The site on this target, a heme-binding protein from Oceanospirillaceae, poses two chemical problems at once. A strand edge offers backbone hydrogen bonds, while the helix beside it presents nonpolar side chains bordered by charged ones. Nothing here is measured in a lab: every structure and outcome is a computed prediction.

Target sequence: MTTAAIQQTVAATESAIQLCMAAMEQAKSLQIQICVCVVDLAGEPLAAIRMNGAPLISPEVARKKAFTAVSFGKPTLDWQTNLANRQNVLLGLQSEPNFTFLGGGLPIKVNDTVVGAIGVSGGNEQQDIECATHAIQSVFHNN

Starting binder: DDDDDDDDEEVYRFEIIVWPPPDDVDREEIIELALRVAERITRILGEPEEVVIKIESRRHRGRRYFVLDLEVRRRRRR

Backbone model:
């Protein structure tokens, strides 16, 4: 069935906005202020939100989390575990201006295919992950 | 004496940046986008008394993008 894939392409910007708003909904529940960035497969931003009161660095950190997640197709937190015994690779990646291993970046998958990524910054690491997770589940799992 | 009254009114501010596809984005499309954002805000924050949206069109290296500054005022529940 190919109809869903065609509609995904057309609605990418709208989905990016809905993801930002869903992440903000979770941030309100957690009583934190966040920044969100949603990127396409090329790592180009589709939508971003900055809540008033979010830390000054958070827009850039959110962007890096999204870029890293889409670049490697995995949550940014996974880098902290997956490279524990490969420090030379981790140190090399830290010099890249768009890379971060801070948790809060998640790939967005439809039918096991990465279609983009979301990055959240503004709370602690677990809160950022919760906002990003909630956003994906809310927009792509309507239960 | 305490007439600076946060207890009567909540004010929320957001900056939302959108990079639409390279195809043209006309005025109606931007207004529709802003209205969809406002509709979602109602779902997130509850019943607003007032929503103010400022839309700025900007360019960076030939790519147009839009900045929406959103202010939402809501009366506190009793």
């Amino acid at each position: 069935m190919t109809t869903a894939a065609i509609q995904q392409t057309v609605a990418a910007t709208e989905s990016a906005i809905q993801l930002c708003m869903a992440a903000m909904e979770q941030a309100k529940s957690l009583q934190i202020q966040i920044c969100v960035c949603v990127v396409d497969l090329a790592g180009e931003p589709l939508a971003a939100i900055r809540m008033n009161g979010a830390p000054l660095i958070s827009p850039e950190v959110a962007r890096k989390k999204a870029f890293t997640a889409v670049s490697f197709g995995k949550p940014t937190l996974d880098w902290q575990t997956n490279l524990a015994n490969r420090q030379n690779v981790l140190l090399g990646l830290q010099s890249e201006p768009n890379f971060t291993f801070l948790g809060g970046g998640l790939p967005i998958k439809v039918n096991d295919t990465v279609v983009g990524a979301i990055g959240v910054s503004g709370g602690n690491e677990q809160q950022d992950i919760e906002c990003a997770t909630h956003a994906i589940q809310s927009v792509f799992h309507n239960n | 004496d305490d007439d600076d009254d946060d207890d009567d009114e909540e004010v929320y501010r957001f900056e939302i940046i959108v990079w639409p596809p390279p195809d043209d984005v006309d005025r109606e499309e931007i207004i529709e986008l802003a209205l969809r954002v406002a509709e979602r805000i109602t779902r997130i924050l509850g019943e607003p008394e007032e929503v103010v949206i400022k839309i700025e069109s900007r360019r960076h290296r030939g790519r147009r993008y839009f900045v929406l500054d959103l202010e939402v005022r809501r009366r506190r529940r009793r």

The binder's first strand, from R13 to W19, pairs with target L46, A48, R50 and N52. Its helix lies across target I17, M21, M24, E25 and K28. This design is the current lead going into round 1.

## Round 1: W19Y and I44Y

The W19Y and I44Y variant is predicted to bind far more weakly than the current lead. In the lead, binder W19 covers target P45 through A48, and binder I44 rests against target M24, E25 and K28. The variant cannot be placed reliably, and either a smaller ring at 19 or a bulkier side chain at 44 could be responsible.

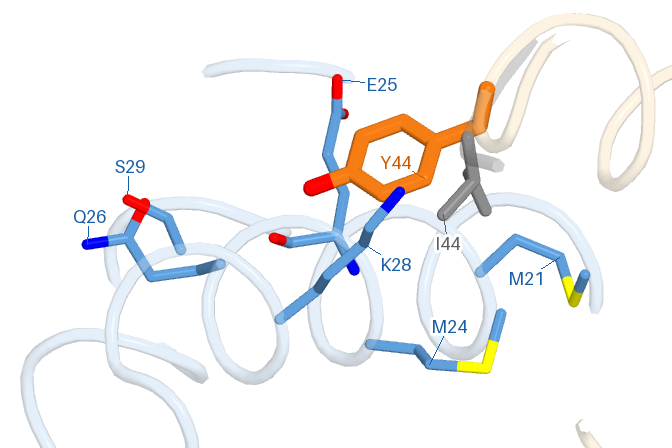
I44Y overlaid on the lead's pose near target M24, E25 and K28, with the old side chain gray, the new one orange and target residues blue. In every panel, a dashed line is a polar contact in that particular model; only those that persist from model to model count as bonds in the text.

## Round 2: E15D

E15D leaves the binder's predicted hold about as it was. Both residues hydrogen-bond to target R50 backbone to backbone, which a shorter side chain need not disturb. The lead stays.

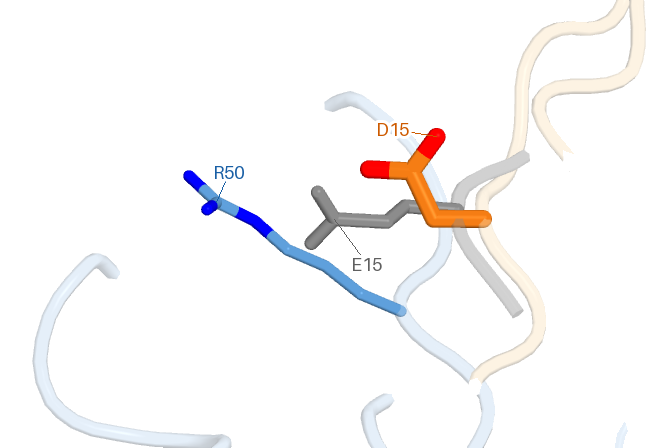
E15D beside target R50.

## Round 3: F14I

F14I makes the binder stickier toward the target in the model. This strand position keeps target M24 and trades M51 for I49. A branched aliphatic side chain suits a strand and may fit better between the target's helix and sheet. F14I joins the lead.

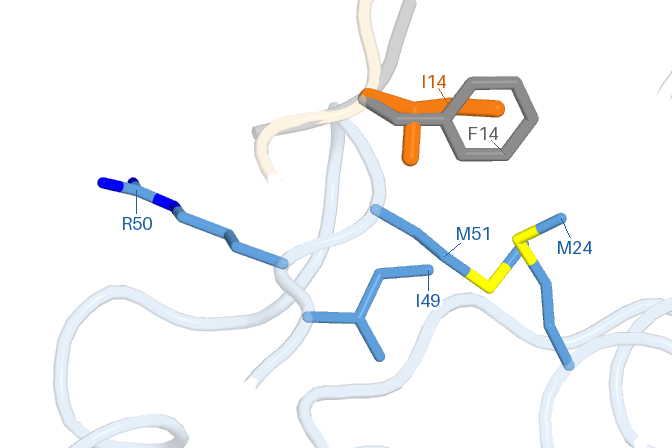
F14I among target M24, I49 and M51.

## Round 4: R40I and R63M

R40I with R63M is predicted to strongly disfavor complex formation. In the lead, binder R40 lies against target M21, hydrogen-bonds to Q18 and forms a salt bridge with E25. Binder R63 pairs with target E44 and the P45 backbone. Neither replacement can supply those charged interactions, which may be why no dependable pose emerges, but their effects cannot be separated.

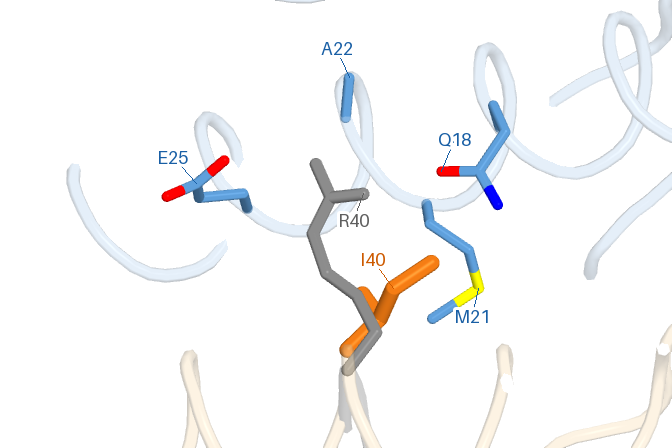
R40I overlaid on the lead's pose near target Q18, M21 and E25.

## Round 5: Y12N

Y12N probably impairs binding, by the prediction. The tyrosine only grazes target K28, whereas the asparagine hydrogen-bonds to the target's N52 backbone. The pose moves and the strand slips register: binder R13 now pairs with target R50, and binder E15 with target A48. Binder I14 also loses target M24, so the new bond seems a poor trade.

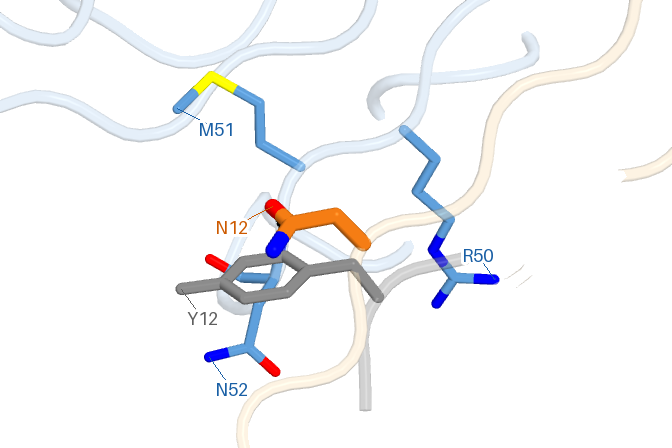
Y12N near target R50, M51 and N52, with the old binder overlaid on the new pose.

## Round 6: I14T and P20H

With I14T and P20H, modelled binding is much weaker than the lead's. Threonine keeps target I49 but loses M24, plausibly because it is smaller and more polar. Histidine gives up the proline's faint contact with target T13, and binder D24 loses its hydrogen bond to that residue. Either mutation could carry the cost.

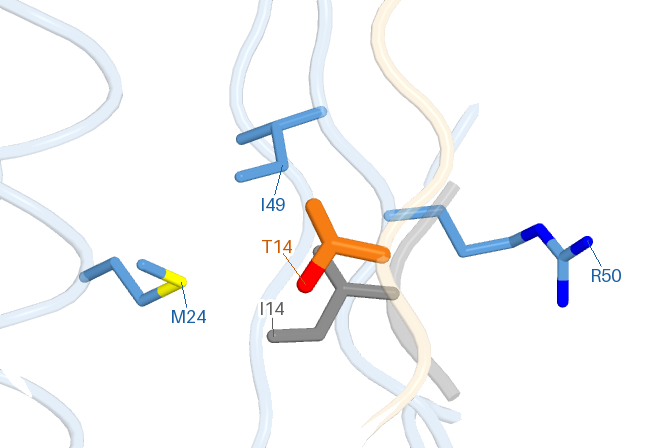
I14T near target M24 and I49.

## Round 7: K54G

K54G greatly loosens the predicted hold. Binder K54, on the second strand, has no lasting target contact, yet the variant finds no reliable pose. Glycine is flexible and forms strands poorly, so it may undermine the binder's own sheet.

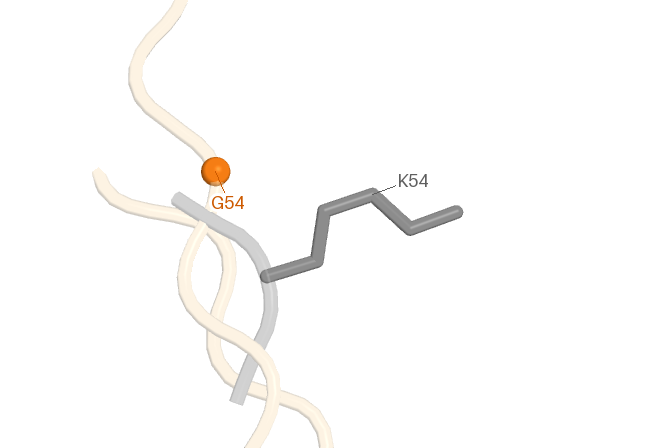
K54G, with no target residue close enough to draw.

## Round 8: D69N

D69N renders the modelled binder far less sticky. Neither residue at this third-strand position holds the target. Elsewhere, binder D24, V37 and I41 lose target T13, M21 and M24, respectively. The contacts do not explain how the mutation causes this.

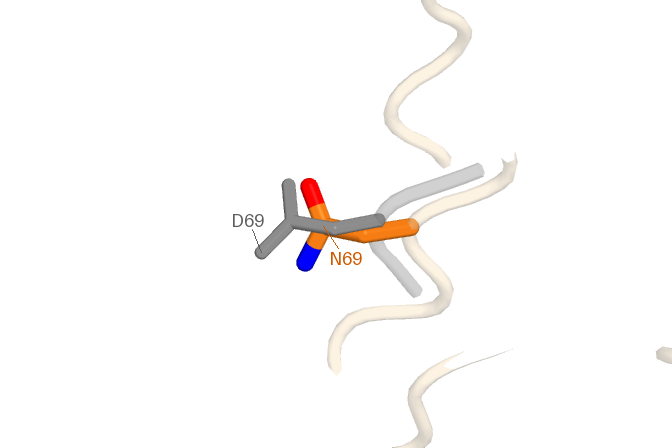
D69N with the old binder overlaid on the new pose and no target residue in range.

## Round 9: I17E and R74V

I17E with R74V seems to favor complex formation in the prediction. Binder E17 keeps the backbone bond to target A48 and also nestles against it, while valine removes a positive charge that sat near target K28. Binder E15 gains contact with target R50, and binder L45 with target M24. Binder W19 loses target A47 and A48, and binder D24 loses target T13. Relieved repulsion is a plausible cause, though neither mutation is tested alone. Both enter the lead.

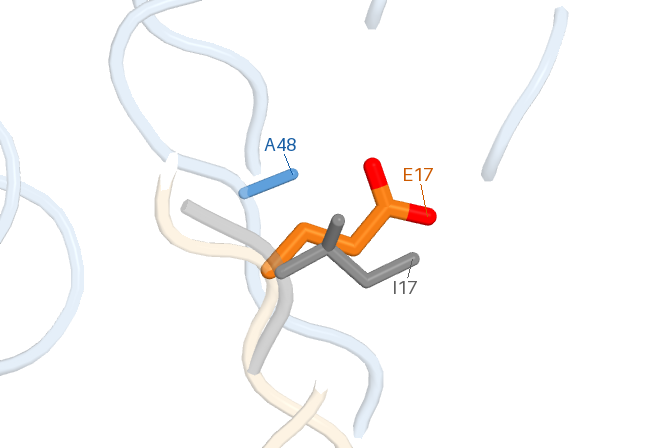
I17E beside target A48.

## Round 10: E39A

E39A is expected to make little difference to binding. Neither side chain at this binder helix position engages the target, and alanine is comfortable in a helix. The lead is unchanged.

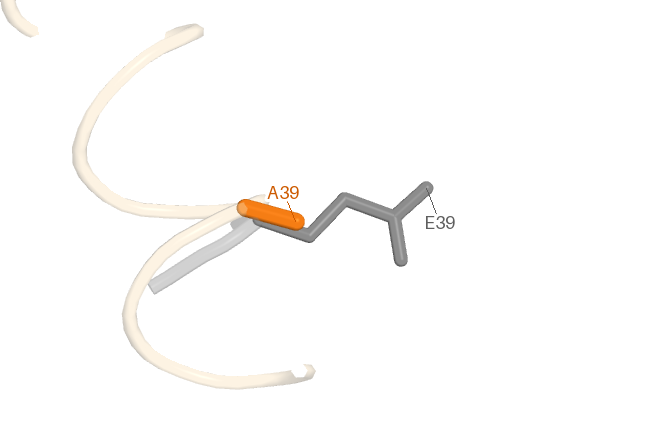
E39A, with no target residue close enough to draw.

## Round 11: I14F and E15F

The I14F and E15F variant is computed to bind more weakly than the lead. Binder F14 adds target M51 to M24 and I49, and binder I44 replaces L45 against target M24. Binder F15 keeps the backbone bond and side-chain contact with target R50 but cannot form the glutamate's salt bridge. That loss may matter, as may undoing round 3.

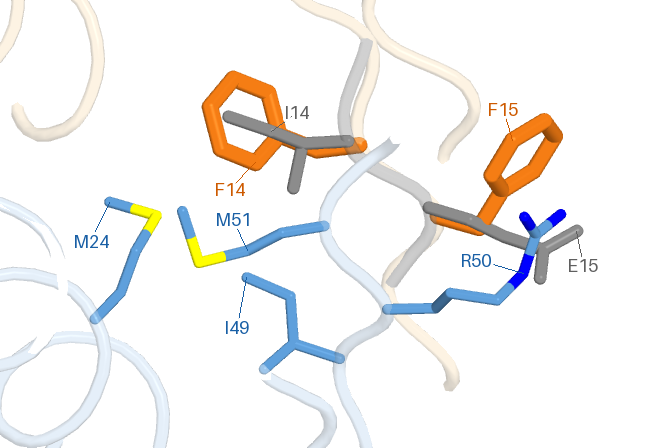
I14F and E15F near target M24, I49, R50 and M51.

## Round 12: L33F and L45V

L33F with L45V leaves the predicted hold much looser. Binder F33 touches target E14 as well as I17, but the shorter V45 loses target M24 and only brushes K28. Binder E15 loses its packing with target R50, although binder R63 gains a salt bridge to target E44. Crowding at one end of the binder helix or a gap at the other could account for the result.

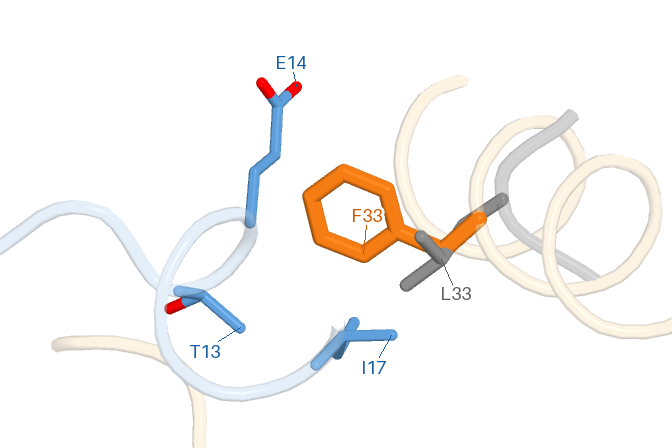
L33F near target T13, E14 and I17.

## Round 13: R40K and I41V

R40K with I41V makes the binder less sticky in the model. Lysine stays against target M21 but loses arginine's bonds to Q18 and E25, while valine touches target M21 as well as M24. Binder I44 replaces L45 against target M24, and binder R63 pairs with target E44. Arginine's longer reach and multiple hydrogen-bond donors may matter more than charge alone, though I41V could contribute.

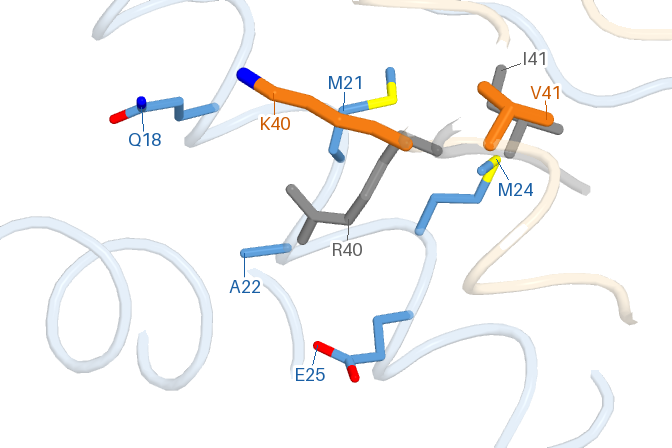
R40K and I41V near target Q18, M21, M24 and E25.

## Round 14: I53L and R78H

I53L with R78H is predicted to favor complex formation. Neither position, on the binder's second strand and at its C-terminus, holds the target before or after, so the contacts offer no explanation. Both mutations are carried forward.

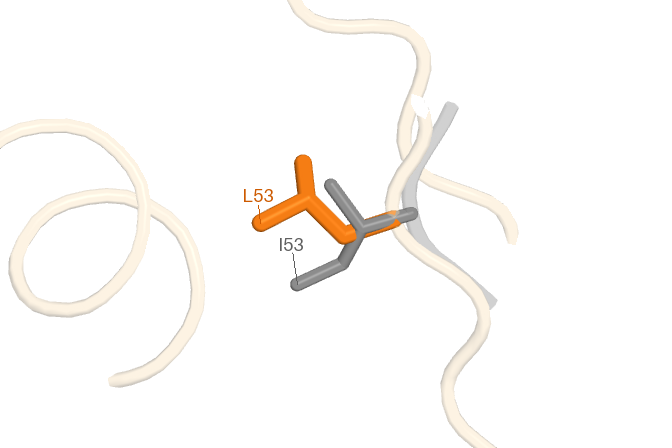
I53L, with no target residue close enough to draw.

## Round 15: D69N

D69N probably makes no real difference to predicted binding. Again, neither residue engages the target. The same mutation fares far worse in round 8, before the mutations of rounds 9 and 14, so its effect may depend on the surrounding sequence. The lead keeps D69.

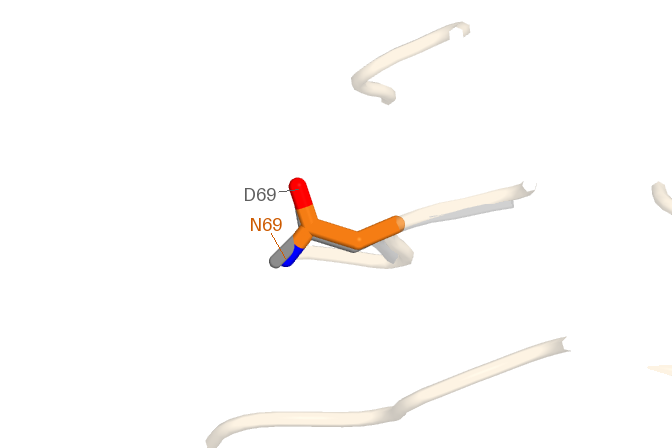
D69N, with no target residue close enough to draw.

## Round 16: W19L

The W19L variant is predicted to bind far more weakly than the lead. Binder W19 lies over target P45 and L46 and bonds to the L46 backbone, whereas the leucine variant has no trustworthy pose. Together with round 1, this suggests that the broad indole ring anchors this end of the strand.

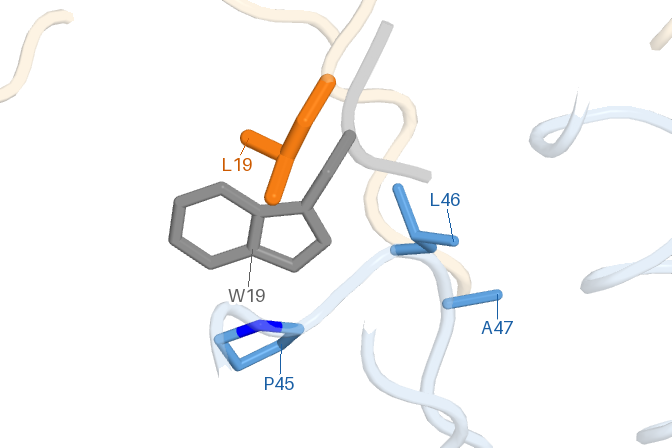
W19L near target P45, L46 and A47.

## What the predictions favor

The best design is the lead from round 14, carrying F14I, I17E, I53L, R74V and R78H. Its interface is confidently modelled, and its predicted binding is far better than the starting binder's.

Final binder: DDDDDDDDEEVYRIEIEVWPPPDDVDREEIIELALRVAERITRILGEPEEVVLKIESRRHRGRRYFVLDLEVRVRRRH

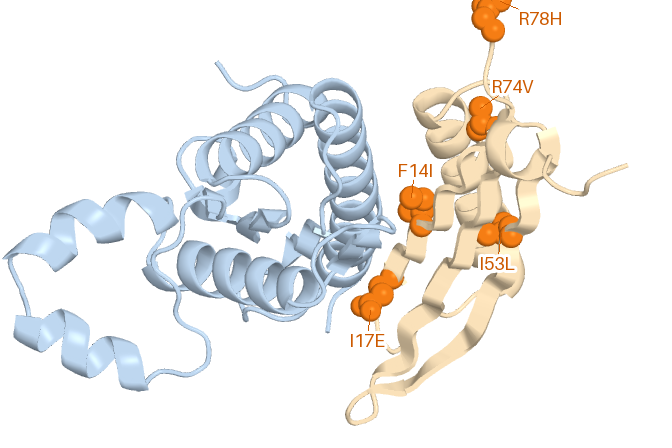
The final complex, with the target pale blue, the binder pale orange and side chains that differ from the start as orange spheres.

The predictions favor a strand held in register, with binder positions 13, 15, 17 and 19 bonded to the backbone of target N52, R50, A48 and L46. Tryptophan is preferred at binder 19, and isoleucine at binder 14, against target M24 and I49. An acidic residue at binder 15 complements target R50.

On the binder helix, aliphatic L33, V37, I41, I44 and L45 cover target I17, M21, M24 and the stem of K28. Binder R36 and R40 pair with target E14 and E25, and binder R63 reaches the target's P45 backbone. Evidence for individual helix residues is less direct, since those at the interface are mutated only in pairs or not at all.

The predictions argue against shrinking binder W19, putting glycine at binder 54 and making polar contacts that shift the strand register. More tentatively, they disfavor replacing binder R40, shortening binder L45 and placing positive charge near target K28.